# Fitting a helical minibinder to a DUF4154 protein

The site on this bacterial DUF4154 domain-containing protein poses a mixed chemical problem. Greasy side chains lie beside charged ones, and a binder has to cover the first kind without stripping water from the second and offering nothing in return.

The target sequence is: MKHGLMSRILWLCGFLASVQAQGSHAPVQVPDEYKVKAVFLFHFAQFVEWPGESFTRPDEPMVIGVLGADPFGQYLDDVVSGESIKGHPLQVKRFGRLEEIDKCHILFVSTEGLGQLRTVLRELEPRATLTVGDNPAFIRAGGMIRFFSEDSKIRLQINPEAARSSGLMISSKLLRLADISIPKS

Our starting binder, 63 residues in three helices, is: EDDFDKKEKILIKLFKKLILLYIENDGKGSEEFKKIKKKFKKLSKDSDMFKEFLSMIRFIFKD

Folding the sequences together gives this model.
């Protein structure tokens, strides 16, 4: 009897810990900010040209990835469901760690800390992967597209040199929407 | 079930079409673009999220 009570207490503590961690990983309700950002992740695929070797088949999926904490939840999957861009069906993938990424064309980077962010973005540079984030340091750390808020509106900051260094071409139509930022050496 | 309600799905489809028209027409006010923008604005009036989409469209056209 006493062993059964101790096992129940341990089980309840483990359950509570799982619920708290789950709350971090799978938000019950997606904030409106991230619903807007999810729609723009889809549209970035229309404004960017990848090098030819990024797709080995004409119908190869275009992968939109989320690295780290997922602020979009199911909403991102619903936005891209049934969509194709330039003949490539869209697919959403979630990665806990950079090493899990085999192929990714657009990556939302939810990495905290400037040092970790710089390391991740440096490792991504030789890959033809469009890097997107909302960290205030994102562009300074070598990222390509940053979301930010100005006057309660979502805006874009873009570094086209970072994109070119990875073999990507960002259309002038997207560049007109954004504050162009070129990091100084 | 209604994870995406029917109105929200319509609004996202209209927004996708507005972005496509922006790409095809260099953002100039075609008659088709004006019709779709008006329909989007009418359907989005009760949604702060979709008003934010409309605000981003205005910024894009810089008029």
């Amino acid at each position: 009897m006493k062993h059964g009570l101790m096992s129940r207490i341990l089980w309840l503590c483990g359950f509570l810990a799982s619920v708290q961690a789950q709350g971090s990983h799978a938000p019950v309700q997606v904030p409106d900010e991230y619903k807007v950002k999810a729609v723009f992740l889809f549209h970035f695929a229309q404004f960017v040209e990848w090098p030819g070797e990024s797709f080995t088949r004409p119908d190869e999926p275009m992968v939109i990835g989320v690295l780290g904490a997922d602020p979009f939840g199911q909403y991102l999957d619903d936005v891209v469901s049934g969509e194709s861009i330039k003949g490539h069906p869209l697919q959403v993938k979630r990665f806990g760690r950079l090493e899990e990424i085999d192929k990714c064309h657009i990556l939302f980077v939810s990495t905290e800390g400037l040092g970790q962010l710089r390391t991740v973005l440096r490792e991504l540079e030789p890959r033809a992967t469009l890097t997107v984030g909302d960290n205030p340091a994102f562009i300074r750390a070598g990222g390509m597209i940053r979301f930010f808020s100005e006057d309660s509106k979502i805006r874009l900051q873009i570094n086209p040199e970072a994109a070119r260094s990875s073999g990507l071409m960002i259309s002038s139509k997207l560049l007109r929407l954004a504050d162009i930022s070129i990091p100084k050496s | 079930e209604d994870d995406f309600d029917k109105k929200e799905k319509i609004l996202i489809k209209l927004f996708k079409k507005l972005i496509l028209l922006y790409i095809e027409n260099d953002g100039k006010g075609s008659e088709e673009f004006k019709k779709i923008k008006k329909k989007f604005k009418k359907l989005s009036k009760d949604s702060d999220m979709f008003k934010e989409f409309l605000s981003m469209i205005r910024f894009i056209f810089k008029d």

Every structure and outcome here is computed, so changes in binding are predictions rather than measurements. Each trial edits the current lead, and only a variant that beats it takes its place. Edited residues always belong to the binder, and the partners they touch belong to the target.

## 1. S55E, M56W and I60F

These edits put an acid and two aromatic rings on helix 3. The starting design has no reliable placement, so the old residues have no known partners. Which way does predicted affinity move?

Upward, and the variant becomes the current lead. W56 lies against target F40, L156 and L177, F60 meets F47 and L177, and E55 brushes K153. The rings probably give the binder a hydrophobic foothold, though the three edits share the credit.

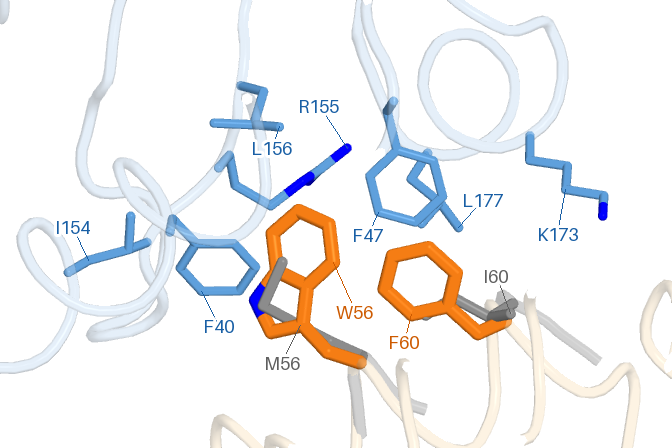
M56W and I60F near target F40, F47 and L177, with the old binder overlaid on the new pose, old side chains gray, new ones orange and target residues blue. Only one of the repeated predictions is pictured each time, with dashes for its possible hydrogen bonds; the description keeps to bonds found in a majority of the models.

## 2. D2S, E8Y and M49L

D2 has no lasting partner. E8, on helix 1, forms a salt bridge with target K35 and a hydrogen bond with Y75, while M49, on helix 3, touches D32, K35 and V36. Do these edits favour or disfavour the modelled complex?

They favour it, and all three carry forward. Y8 rests against K35, V39 and Y75 and hydrogen-bonds to the K35 backbone. L49 keeps only D32, and S2 stays free. As the pose shifts, binder F4 reaches D32 and K35, and binder D5 takes over the salt bridge. The gain may come from adding a ring while keeping that charge pair.

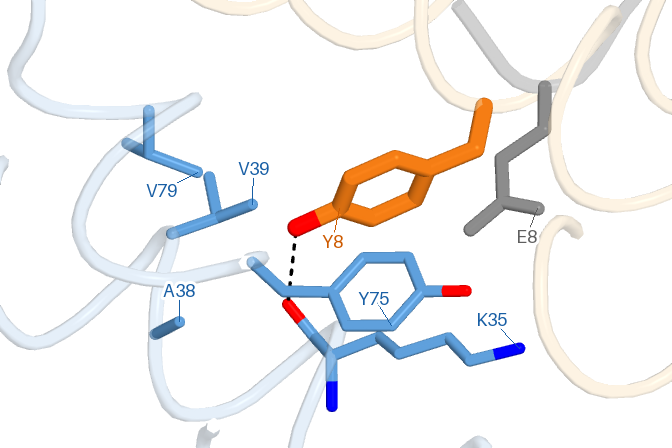
E8Y beside target K35, V39 and Y75.

## 3. I23A, F53W and F60Y

I23, on helix 1, touches target Q46. On helix 3, F53 covers V36, V39 and F40, and F60 now sits against F47 and K173. Is the variant predicted to be a stronger binder or a weaker one?

A weaker one. W53 loses F40, Y60 moves to F40 and L177, and A23 meets F47 while its backbone hydrogen-bonds to K173. Binder I12 gains V79, but binder F15 loses H43. The larger rings may disturb a close fit, although no edit is isolated.

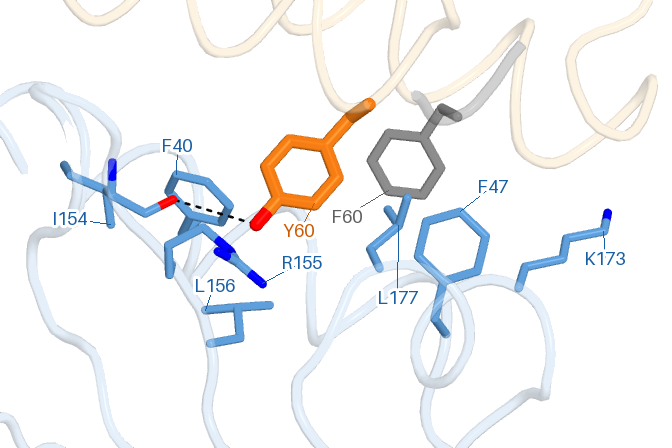
F60Y among target F40, F47, K173 and L177.

## 4. K16I, Y22H and L49T

K16, on helix 1, lies along target F42, H43 and V79, hydrogen-bonds to the V79 backbone and pairs with E83. Y22, on the same helix, leans on K173, and L49 touches D32. Is this an improvement in predicted binding?

No, it is a large step backward, and the binder can no longer be placed with confidence. Isoleucine cannot make lysine's salt bridge or side-chain hydrogen bond, which is one plausible cause, but the other edits could matter just as much.

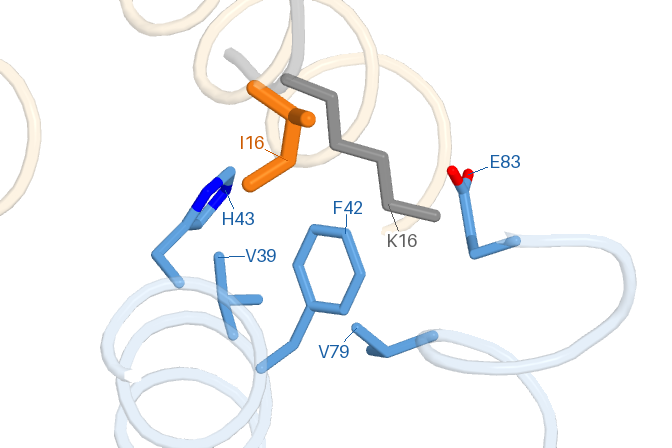
K16I near target F42, H43, V79 and E83, with the variant overlaid on the earlier pose.

## 5. Y22D

Here an acid replaces the tyrosine that leans on target K173, with nothing else changed. Where does predicted affinity go?

Sharply downward, again leaving no reliable pose. Aspartate beside lysine looks attractive on paper, but it is short and costly to take out of water. Tyrosine probably suits the spot because its ring can lie along the lysine's carbon chain, with a hydroxyl available for the charged tip.

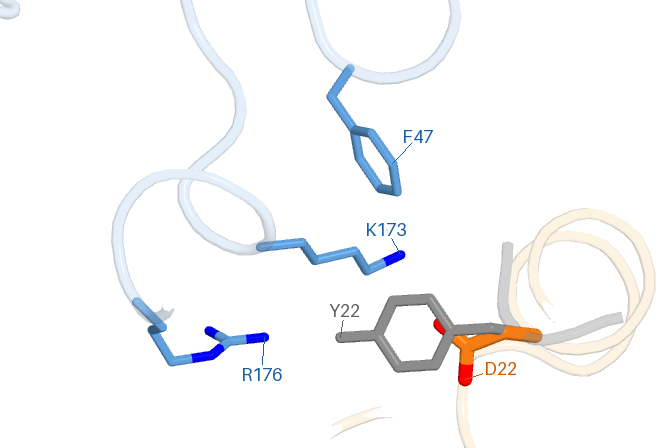
Y22D near target F47, K173 and R176, with the variant overlaid on the earlier pose.

## 6. L49Y

L49 touches only target D32 in the current lead. Does a tyrosine here favour or disfavour the modelled complex?

It disfavours it. Y49 reaches D32, E33, V36 and I154, so touching more residues is no guarantee of a gain. The contacts do not explain the loss, though a bulky ring might crowd the two acids.

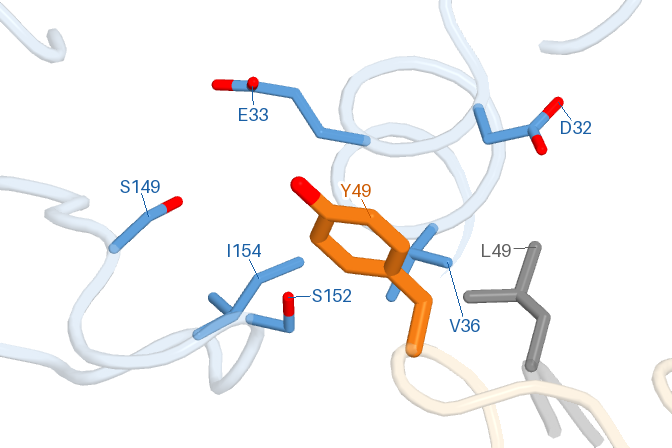
L49Y beside target D32, E33, V36 and I154.

## 7. E55D

E55 only grazes target K153, and this edit shortens it by one carbon. Should we expect a stronger binder or a weaker one?

Neither: predicted binding is about the same, so the current lead keeps E55. D55 grazes K153 too. Both carry the same charge, and such a light contact apparently tolerates either length.

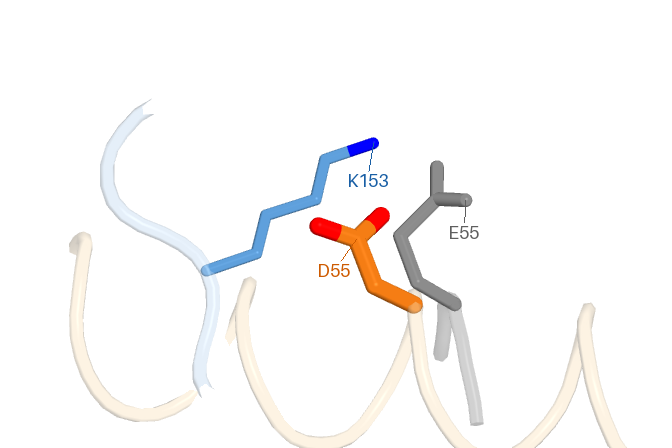
E55D next to target K153.

## 8. E52N

E52, on helix 3, lies against target K153 and hydrogen-bonds to the backbone of K153 and I154, both in a strand. Does asparagine improve predicted binding?

Yes, by a large margin, and this becomes the current lead. N52 keeps the bond to the I154 backbone and nestles against F40, K153 and I154. A short, neutral amide can both donate and accept hydrogen bonds, and is probably much easier to bury beside F40 than a carboxylate.

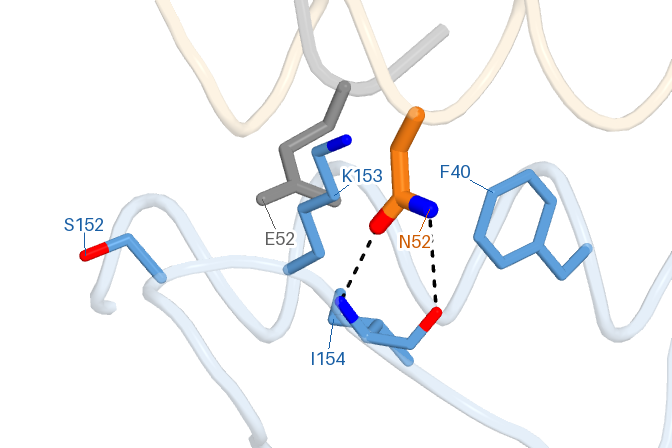
E52N among target F40, S152, K153 and I154.

## 9. D5N, I19Q and F60L

D5 pairs with target K35 and hydrogen-bonds to Y75, but also sits near the like-charged D32. I19, on helix 1, touches H43 and F47, while F60 contacts F47, K173 and L177. In which direction does predicted affinity move?

Steeply downward. N5 hydrogen-bonds to K35 and Y75 without the salt bridge, Q19 gives up its old partners to bond with Q46, and L60 retains only F47. Binder W56 picks up L156, while binder I23 loses Q46. Thinner hydrophobic cover around F47 and the lost charge pair are both plausible causes.

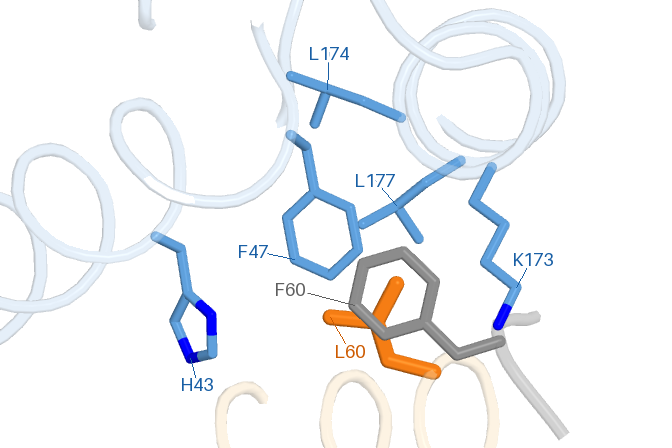
F60L near target F47, K173 and L177.

## 10. Y8N, Y22F and L49I

Y8 rests on target K35, V39 and Y75, and Y22 on K173. L49 by now reaches D32, E33, V36 and I154. Is the modelled complex favoured or disfavoured?

Disfavoured, and the binder adopts a different pose. N8 has no stable partner, F22 lands on F40 and L177, and I49 meets K35. Losing the ring at position 8 may loosen helix 1, but so much moves that the cause stays uncertain.

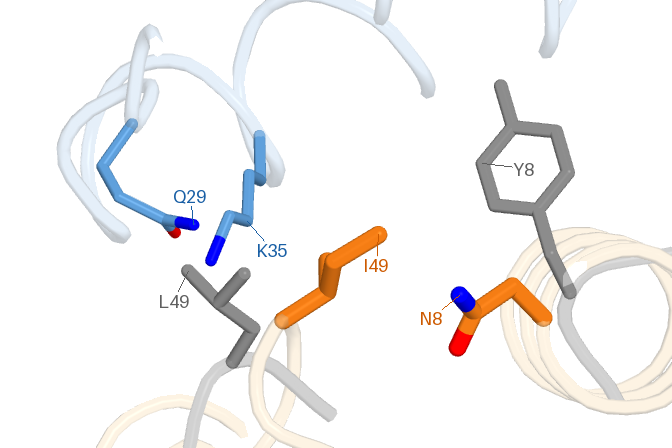
L49I and Y8N with target Q29 and K35, the old binder overlaid on the new pose.

## 11. K37F

K37 sits on helix 2 and makes no lasting contact with the target. With phenylalanine there, is the predicted binder stronger or weaker?

Stronger, so F37 joins the current lead, although it also stays clear of the target. Elsewhere, binder N52 gains a hydrogen bond to the S152 backbone and binder F59 meets R176, while binder D48 loses S152 and L49 loses V36 and I154. The effect seems indirect, perhaps through how the helices settle together.

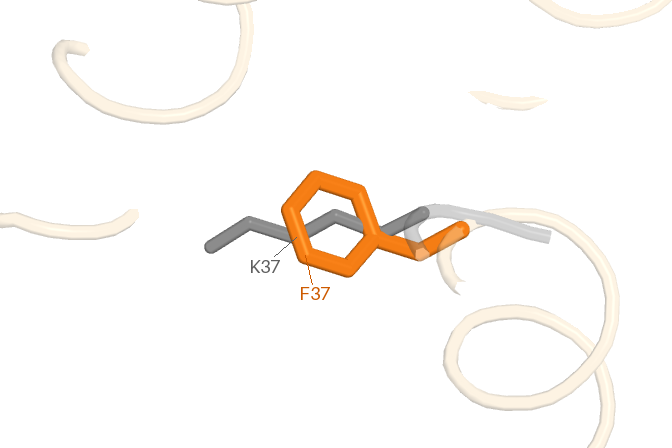
K37F, with no target residue close enough to draw.

## 12. D5E, I12T and F15Y

All three sit on helix 1. D5 engages target K35 and Y75, I12 touches V39, and F15 covers V39, F40 and H43. Does the variant improve on the current lead's predicted binding?

No, it falls far behind. E5 keeps both partners, but T12 only skims V39 and V79, and Y15 loses F40 while hydrogen-bonding to H43. The pose shifts, costing binder N52 its hold on F40 and S152, and binder W56 its contact with L174. The new hydroxyls are probably a poor match for this greasy patch.

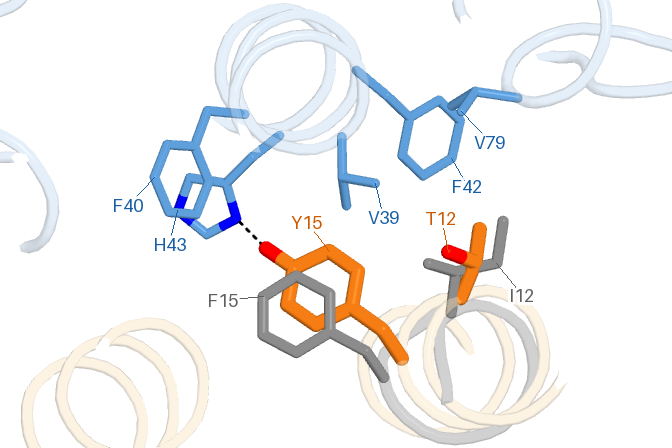
F15Y and I12T beside target V39, F40, H43 and V79.

## 13. K7R, L18A and F59E

K7 and L18, on helix 1, have no regular target partners. F59, on helix 3, lies against target R176 and L177. What happens to predicted affinity?

It drops a long way, and the pose changes. R7 and A18 remain off the interface, and E59 merely grazes K153 rather than pairing with R176. Losing the ring's cover over L177 is a likely cause, though L18A could also weaken the binder's own core.

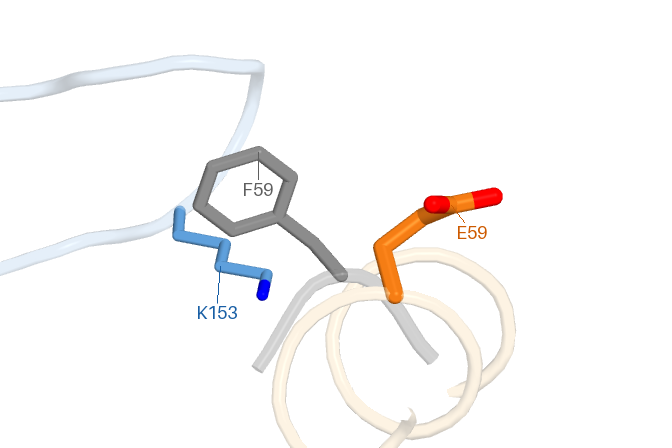
F59E with target K153, the old binder overlaid on the new pose.

## 14. I19V

I19 rests against target H43 and F47, and valine is just one carbon smaller. Does the trim favour or disfavour the modelled complex?

It strongly disfavours it. V19 keeps both partners. Binder N52 loses its bond to the S152 backbone, while binder D48 regains S152 and L49 regains I154. These small changes hardly explain so large a loss, but isoleucine may fill the space more snugly.

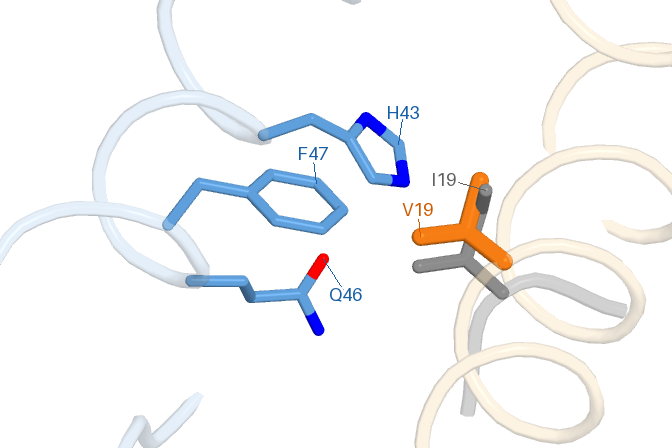
I19V near target H43, Q46 and F47.

## 15. F4K

F4, near the start of helix 1, lies against target D32 and K35. Is the lysine variant expected to bind more strongly or more weakly?

More weakly. K4 finds no steady partner, and the binder takes a different pose. A ring can lie across both charged side chains, whereas lysine's attraction to D32 may be offset by repulsion from K35.

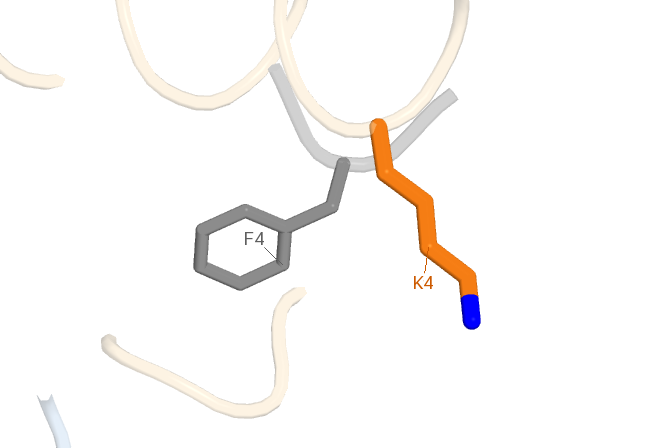
F4K, with the old binder overlaid on the new pose and no target residue close enough to draw.

## What this target asks of a binder

The best design comes from trial 11 and carries D2S, E8Y, K37F, M49L, E52N, S55E, M56W and I60F. Its interface is modelled with confidence, and its predicted binding is far better than the start's.

Its sequence is: ESDFDKKYKILIKLFKKLILLYIENDGKGSEEFKKIFKKFKKLSKDSDLFKNFLEWIRFFFKD

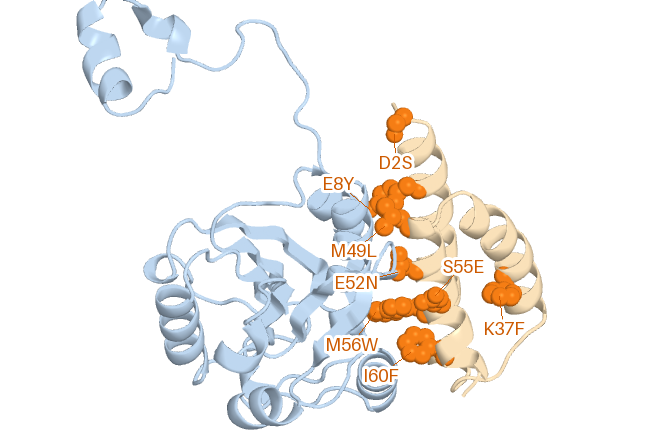
The final complex, with the target pale blue, the binder pale orange and side chains that differ from the start as orange spheres.

The predictions favour a hydrophobic centre built from helices 1 and 3. Binder I12, F15 and F53 cover target V39, the two rings also reaching F40. W56 spans F40, F44, L174 and L177, F59 adds cover over L177, and I19 and F60 meet F47. Many of these were edited only in groups, so their individual worth is less certain.

Around that centre, they favour rings against the target's lysines, with F4 and Y8 at K35 and Y22 at K173. A small neutral amide at position 52 suits the target's strand backbone. Binder D5, K16 and E55 pair with target K35, E83 and K153, and either acid serves at position 55. Away from the interface, phenylalanine beats lysine at position 37.

The predictions argue against shortening I19, swapping L49 for tyrosine and, more tentatively, adding polar groups to the centre. They also warn against trading a ring for a charge just because an opposite charge is nearby.